A binding site spread over β-strands and their neighboring loops posed the chemical problem here. Such a surface mixes nonpolar, polar and charged side chains, and a binder has to cover the greasy ones while compensating any polar group that it cuts off from water. The target was a ferroxidase from Kickxellaceae, possibly a single domain of it, and the binder was a helical miniprotein of 63 residues.

Target sequence: MAVTRSQKYRMIELDEIKYEKLSSQALESLTEYLEDLGDQMVDNEEFDIEYSQGVLTLRTGNAGAGVYVLNKQPPNKQIWLSSPISGPERYDYDASHDAWFCRHTDQSLGQLLKSELTEIFGQDIEIPIN

Starting binder: MLENFTEEDKELLKKFLELLRKNRGESEEEMFKAVTEFLAEIDDDEFVKKLWRIFKKILKKRQ

In silico complex, binder last:
Amino acid sequence: MAVTRSQKYRMIELDEIKYEKLSSQALESLTEYLEDLGDQMVDNEEFDIEYSQGVLTLRTGNAGAGVYVLNKQPPNKQIWLSSPISGPERYDYDASHDAWFCRHTDQSLGQLLKSELTEIFGQDIEIPIN
Amino acid sequence: MLENFTEEDKELLKKFLELLRKNRGESEEEMFKAVTEFLAEIDDDEFVKKLWRIFKKILKKRQ
């Protein structure tokens, strides 16, 4: 098959069930990590994580950066990020990299969150998704 | 500096400002969700970023 790798990428488009599984895994993993991070923080009582009905909300608290919102976008099979720093971005799943990518920046959701949260909290942040 | 808005863009801006006005009494989180849902339907990323900047200015003024 002369164009197998290119067709493989296009043929690995998510159906609703696979999208729901992958997007839920991403947001649940992120939520779990951020909850653990919050439990280890000192003097940041306003730090708060909520995940409900496909919407993850992160209040950065005393760090002062504001509120992050990530939500599933099932019709487009995307994850949408509203960052108080960099603004809104939308991410598509790329199976070859096991990552949620923004095509405009070639940056994954994991890379963006690691970069911004490390800056906000002044410590190494190891985001559990790519 | 003035933006090059089409008539369609001006109508979307009007609807966006109305959304913000209707949600003025809601929590910040509820406003973020409403704004995110509205912006997600717009396929012009640069226009979305402009609307987001308007939203941030209005949040700052809520005091």

Every structure and every verdict on binding below was computed, and none was measured. Each step was compared with the parent sequence, meaning the best design up to that point.

## Step 1: I42N

The mutation I42N, in the loop after binder helix 2, left predicted affinity about the same. The starting binder could not be placed reliably on the target, and trading a branched hydrocarbon for a polar amide did not alter that. Ile42 stayed.

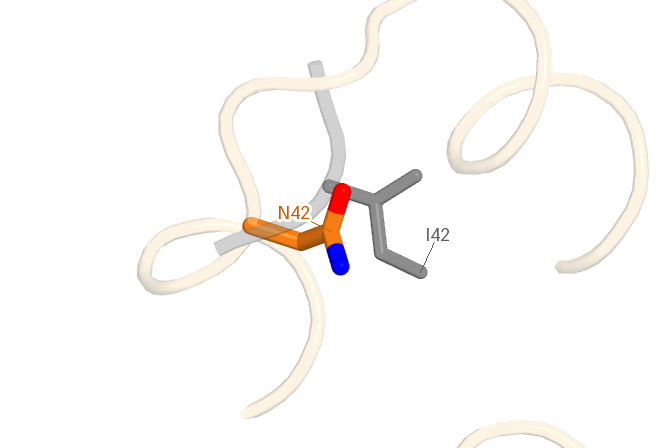
Close-up of I42N, with the old side chain gray and the new one orange; target residues, blue in these views, are too distant to appear here. Dashes in these pictures mark polar contacts in a single prediction; a bond that most other predictions lack is treated as absent in the text.

## Step 2: D45P

With D45P, in binder helix 3, predicted affinity fell. Proline removed both a negative charge and a backbone NH, but neither version had a dependable binding mode, so contacts could not explain the loss. The mutation was dropped.

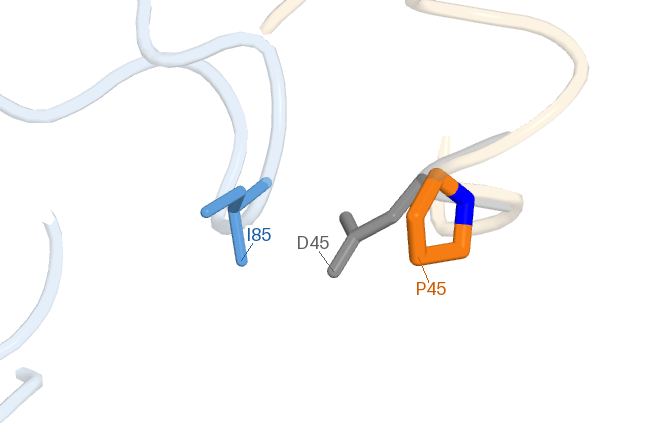
D45P near target Ile85, with the old binder laid onto the new pose.

## Step 3: V48L

The calculation was indifferent to V48L, also in helix 3. The longer leucine did rest against target Trp80, whereas the parent sequence had no settled placement. That contact brought no overall advantage, and Val48 was retained.

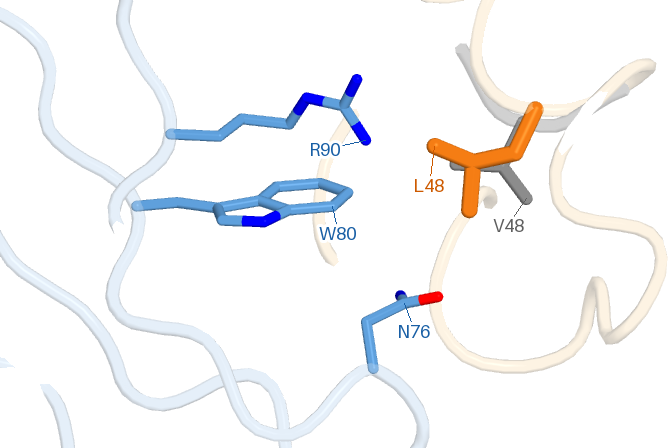
V48L with target Asn76, Trp80 and Arg90, the old binder superimposed on the new pose.

## Step 4: T36S

Predicted affinity rose with T36S, in helix 2. Where the parent sequence had lacked a reliable position, binder Ser36 now hydrogen-bonded to Trp80 and Ser82 on a target strand. Serine keeps threonine's hydroxyl but lacks its methyl group, which suggested that the hydroxyl could reach these partners more easily with less bulk beside it. This design became the parent sequence.

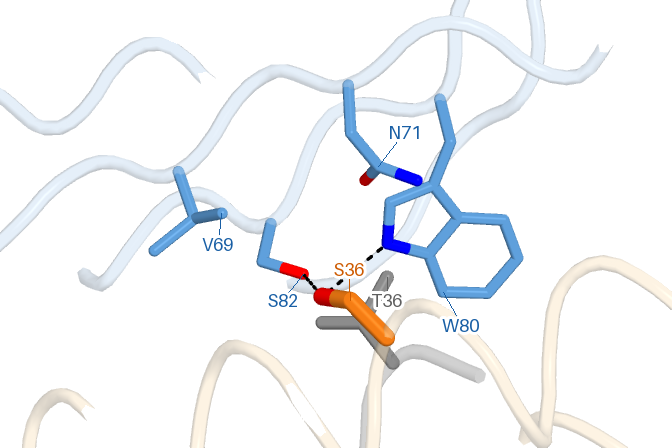
T36S among target Val69, Asn71, Trp80 and Ser82.

## Step 5: A40N

A40N, one helical turn farther along, made no appreciable difference to predicted affinity. Like alanine, the asparagine lay against target Trp80, and it added a hydrogen bond to target Asn71. The backbone of binder Leu39 also bonded to target Arg90, but binder Val48 lost its contact with Trp80. Gains and losses may have cancelled, and the mutation was not kept.

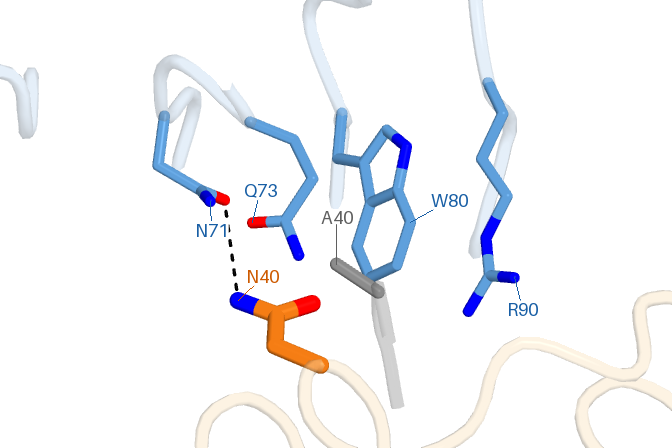
A40N beside target Asn71, Gln73, Trp80 and Arg90.

## Step 6: E41Q

The modelled interface neither improved nor deteriorated with E41Q. Glutamate and glutamine at this helix 2 position each only grazed target Gln73, so the charge apparently mattered little. The parent sequence stood.

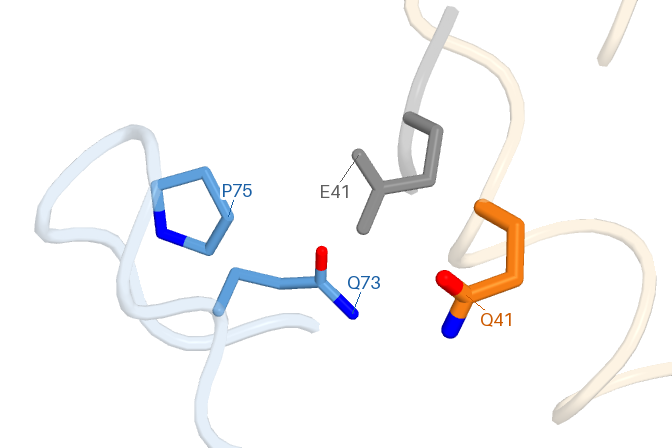
E41Q with target Gln73 and Pro75.

## Step 7: F32Y

F32Y, in helix 2, was strongly favored by the calculation. Binder Phe32 had only brushed target Val69, whereas Tyr32 lay against target Val67 and Pro84, nonpolar surfaces well suited to an aromatic ring. Binder Glu28 also gained contact with Val67. The gain came even though binder Glu29 now sat near the similarly charged Asp48 and Glu50 of the target, and binder Val48 left target Trp80.

The added hydroxyl had no evident hydrogen-bond partner on the target, so a better seating of the ring and its helix in this particular sequence seemed the likelier cause. F32Y was carried forward with T36S.

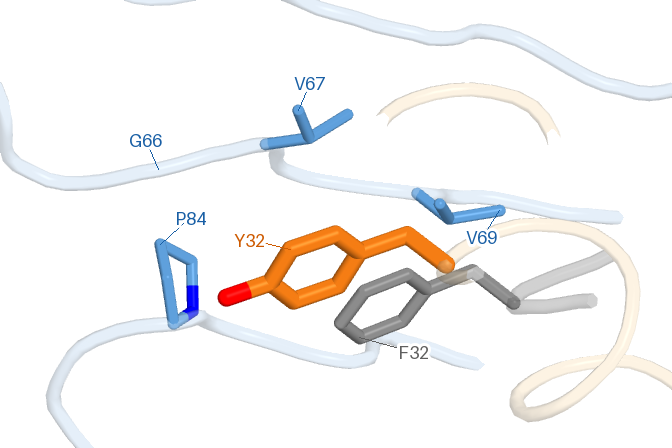
F32Y with target Gly66, Val67, Val69 and Pro84.

## Step 8: A40D

Predicted affinity fell sharply with A40D. Binder Ala40 had touched target Trp80 and made a backbone hydrogen bond to target Arg90; aspartate kept the Trp80 contact and bonded to target Asn71 instead. Elsewhere, the backbone of binder Asp43 picked up Arg90, and binder Asp45 formed a salt bridge with target Arg103. However, binder Glu29 lost a hydrogen bond to target Thr57, and binder Leu39 came away from Trp80.

The similarly shaped asparagine had been tolerated in an earlier parent sequence, so the cost may have come from partly burying a negative charge beside the indole ring. Ala40 was retained.

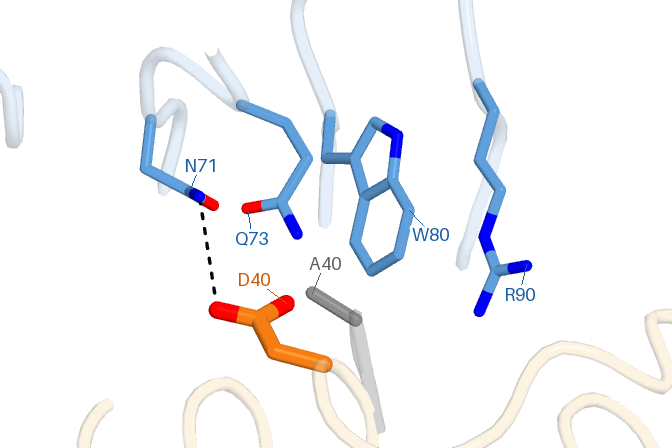
A40D among target Asn71, Gln73, Trp80 and Arg90.

## Step 9: L39M+A40L

The double mutation L39M+A40L was predicted to destabilize the complex severely. Both original helix 2 residues had leaned on target Trp80, with the Ala40 backbone bonded to target Arg90, and afterward the binder had no reliable placement at all. Crowding by leucine at position 40 was a plausible cause, but neither mutation was tested alone. Both were discarded.

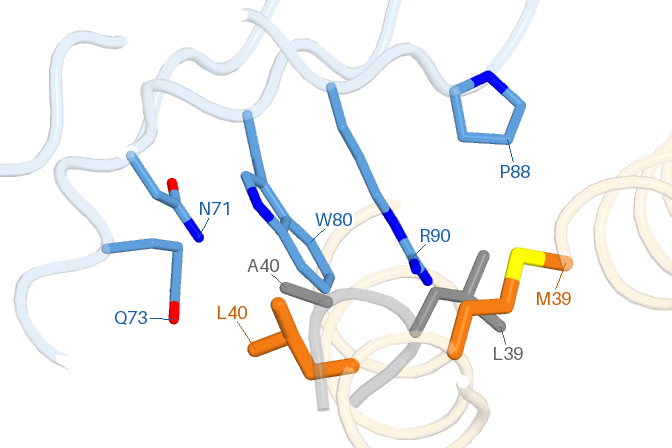
L39M+A40L with target Asn71, Gln73, Trp80, Pro88 and Arg90.

## Step 10: A40S

The modelled interface improved with A40S. Serine preserved alanine's contact with target Trp80 and its backbone bond to target Arg90, while adding a hydrogen bond to target Gln73. A small, neutral hydroxyl apparently supplied a polar partner without disturbing its neighbors, whereas asparagine and aspartate had each gained a bond while contacts were lost elsewhere. A40S joined the parent sequence.

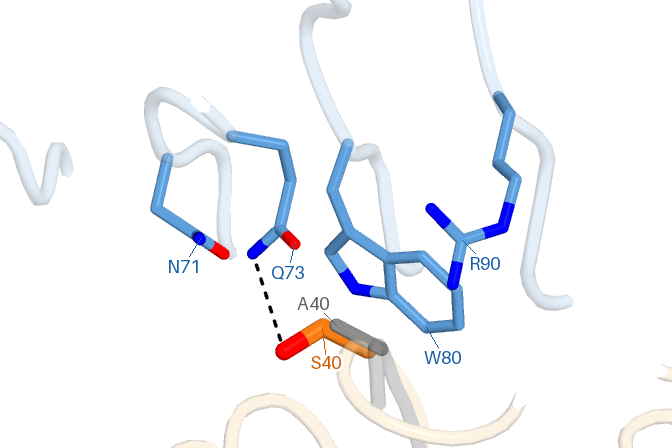
A40S beside target Asn71, Gln73, Trp80 and Arg90.

## Step 11: E29T+E37L

Predicted affinity was higher for E29T+E37L, both in helix 2. Binder Glu29 had contacted target Val67 and formed a salt bridge with target Arg59, but it also sat near the negative charge of target Glu50. Thr29 only skimmed target Thr57, Arg59 and Val67. At binder position 37, glutamate had scarcely reached target Val55, whereas leucine settled against both Val55 and Asn71. Binder Val48 regained target Trp80, and the Ser40 backbone lost its bond to target Arg90.

Relief of charge repulsion, added nonpolar contact or both could have accounted for the gain. The two mutations were carried forward together.

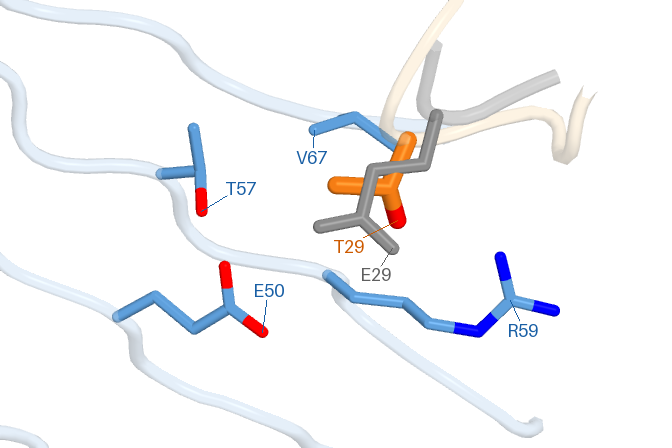
E29T with target Glu50, Thr57, Arg59 and Val67.

## Step 12: K57A

K57A, in helix 3, left predicted affinity essentially where it was. Neither lysine nor alanine engaged the target consistently. Binder Leu37 lost its contact with target Val55 at no clear cost, and the parent sequence was unchanged.

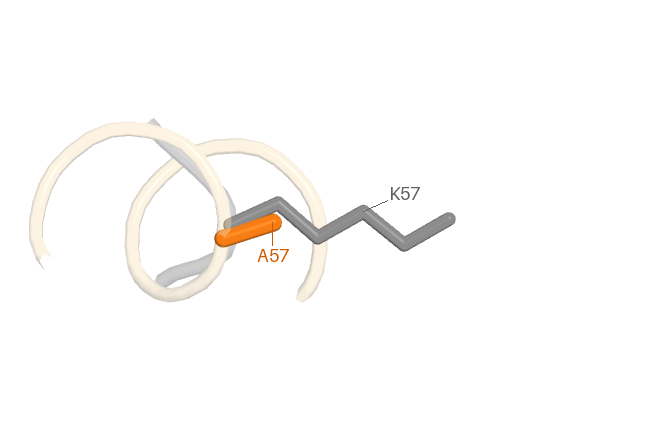
K57A, with no target residue near enough to draw.

## Step 13: K49R

The calculation showed no preference for or against K49R. This helix 3 exchange preserved the positive charge, and neither side chain found a lasting partner on the target. Lys49 stayed.

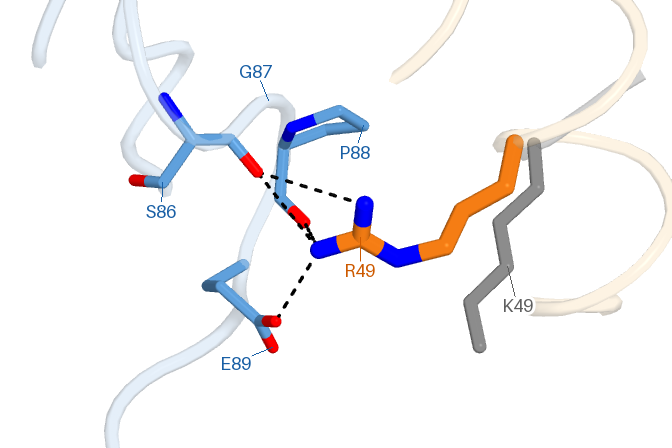
K49R with target Ser86, Gly87, Pro88 and Glu89.

## Step 14: E18A

Predicted affinity held level with E18A. This position in helix 1 made no persistent contact with the target before or after, which probably explained why its carboxylate was dispensable. The mutation was not adopted.

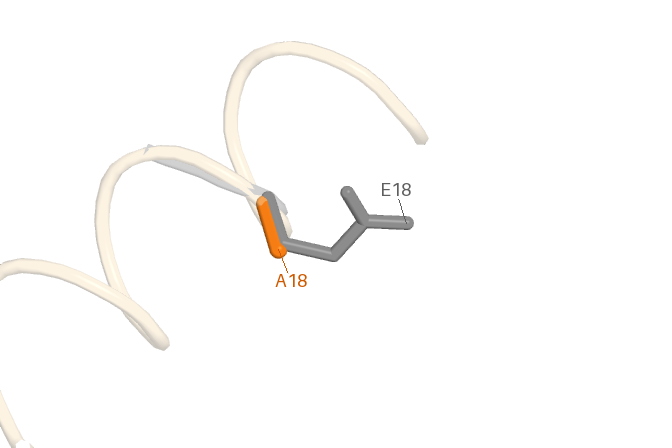
E18A, with no target residue within drawing distance.

## Step 15: R53P

R53P was predicted neither to stabilize nor to destabilize the complex. Neither residue at this helix 3 position held on to the target, although the binder's Ser40 backbone regained target Arg90 and binder Lys49 formed a salt bridge with target Glu89. Proline usually strains a helix, which might have offset those additions, but the contacts did not establish this. Arg53 was kept.

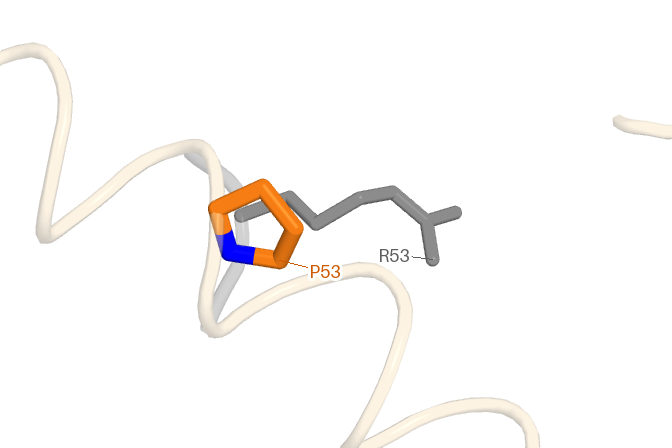
R53P, with no target residue close enough to show.

## Step 16: I42V+K56M

With I42V+K56M, the modelled interface was about as good as before. Binder loop residue 42 bonded to target Arg90 through its backbone, an interaction that valine preserved. In helix 3, Lys56 had donated a hydrogen bond to the backbone of target Pro84, whereas methionine made only glancing contact there. That bond therefore seemed dispensable, at least in this pairing. Neither mutation was retained.

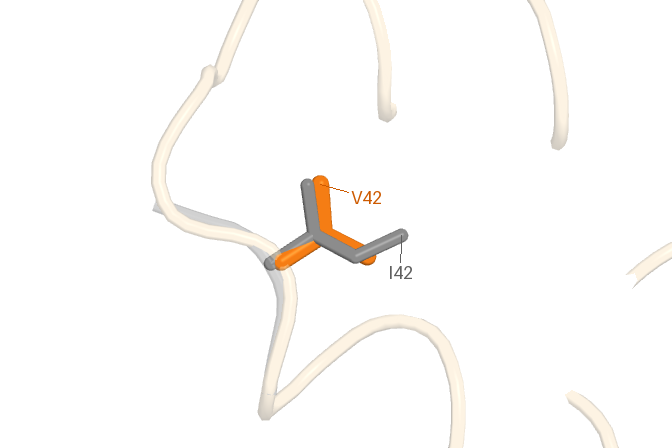
I42V, with no target residue near enough to appear.

## Step 17: Y32W

Predicted affinity was little changed by Y32W. Tryptophan covered the same target residues as tyrosine, namely Gly66, Val67 and Pro84. The patch apparently had room for a larger ring but offered it nothing extra, so Tyr32 remained.

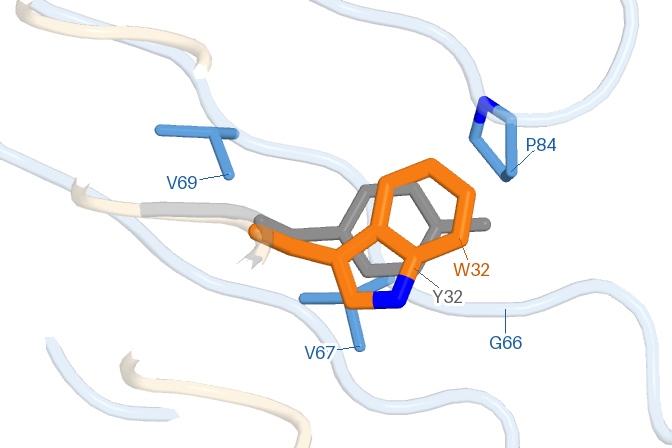
Y32W with target Gly66, Val67, Val69 and Pro84.

## Step 18: S36F

The modelled interface deteriorated drastically with S36F. Binder Ser36 had nestled against target Val69 while hydrogen-bonding to target Trp80 and Ser82, and with phenylalanine no dependable binding mode remained. The ring could not make those bonds and was probably too large for the gap between helix and sheet, consistent with the earlier preference for serine over threonine. Ser36 stayed.

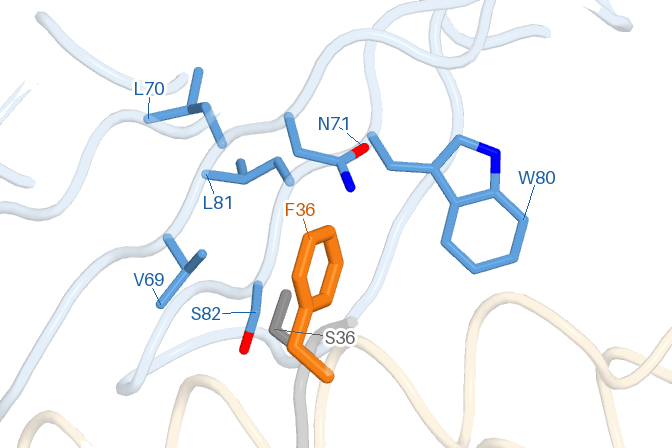
S36F among target Val69, Asn71, Trp80, Ser82 and their neighbors.

## Step 19: Y32F

The reversion Y32F left predicted affinity roughly unchanged. Phenylalanine gave up target Gly66 but still lay against target Val67 and Pro84, contacts it had lacked before step 7. The tyrosine hydroxyl was thus not needed in this background, despite the large earlier gain. Perhaps the mutations adopted since then now held the helix in place, a reminder that a mutation's effect depends on the sequence around it. The parent sequence kept Tyr32.

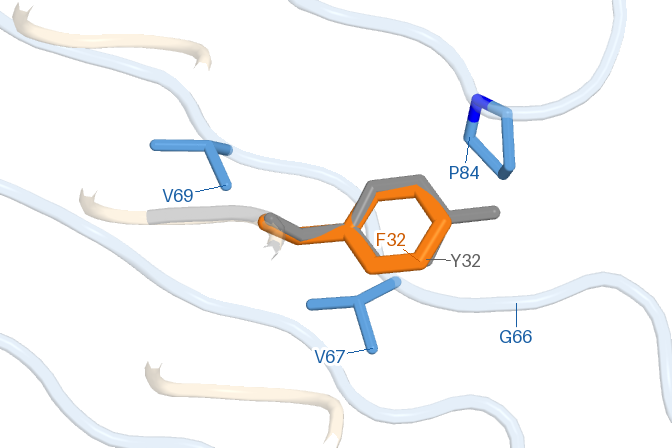
Y32F with target Gly66, Val67, Val69 and Pro84.

## The resulting design

The best design overall emerged from step 11 and carried E29T+F32Y+T36S+E37L+A40S, all in helix 2. Its predicted affinity was far higher than that of the starting binder, and its interface was modelled with confidence.

Final binder: MLENFTEEDKELLKKFLELLRKNRGESETEMYKAVSLFLSEIDDDEFVKKLWRIFKKILKKRQ

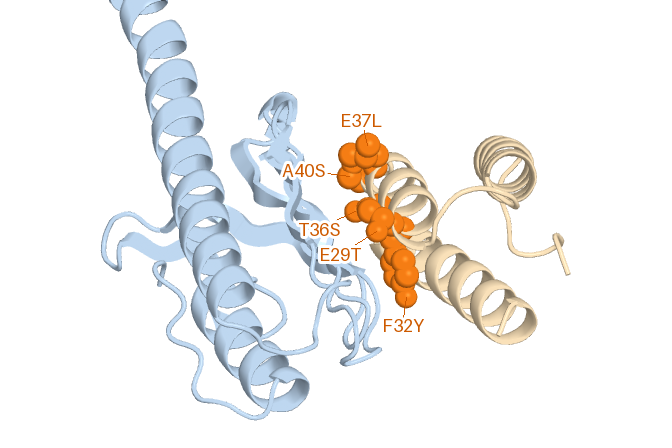
The whole final complex, with the target pale blue, the binder pale orange and the side chains that differ from the start shown as orange spheres.

## What the predictions favored

The predictions favored a helix lying across the target's strands with small, neutral hydroxyl side chains at its center. Binder Ser36 bonded to target Trp80 and Ser82, and binder Ser40 bonded to target Gln73 while touching Trp80. Larger nonpolar groups flanked them. Binder position 32 suited an aromatic ring over target Val67 and Pro84: tyrosine was much preferred to phenylalanine early on, but either of them or tryptophan served in the final background. Binder Leu39 covered Trp80, and binder Leu37, against target Val55 and Asn71, was favored jointly with a neutral Thr29.

Other contacts completed the modelled interface, although their individual worth was not established. In helix 2, binder Glu28 formed a salt bridge with target Arg59, and binder Lys33 lay along target Val55 and Thr57. Target Arg90 was held by the binder's Ile42 backbone and by its Asp45, which also touched target His104. From helix 3, binder Val48 met target Trp80 and Pro88, binder Trp52 spread over target Ser82, Ser83, Gly87 and Pro88, and binder Lys56 reached the backbone of target Pro84.

The calculation disfavored bulk at binder position 36, a negative charge at 40, the L39M+A40L pair and, in the starting sequence, proline at 45. Mutations at positions with little or no target contact brought no predicted benefit. The favored pattern was compact hydrogen-bonding residues facing target Trp80 and its neighbors, with aromatic and aliphatic side chains on the nonpolar patches around them.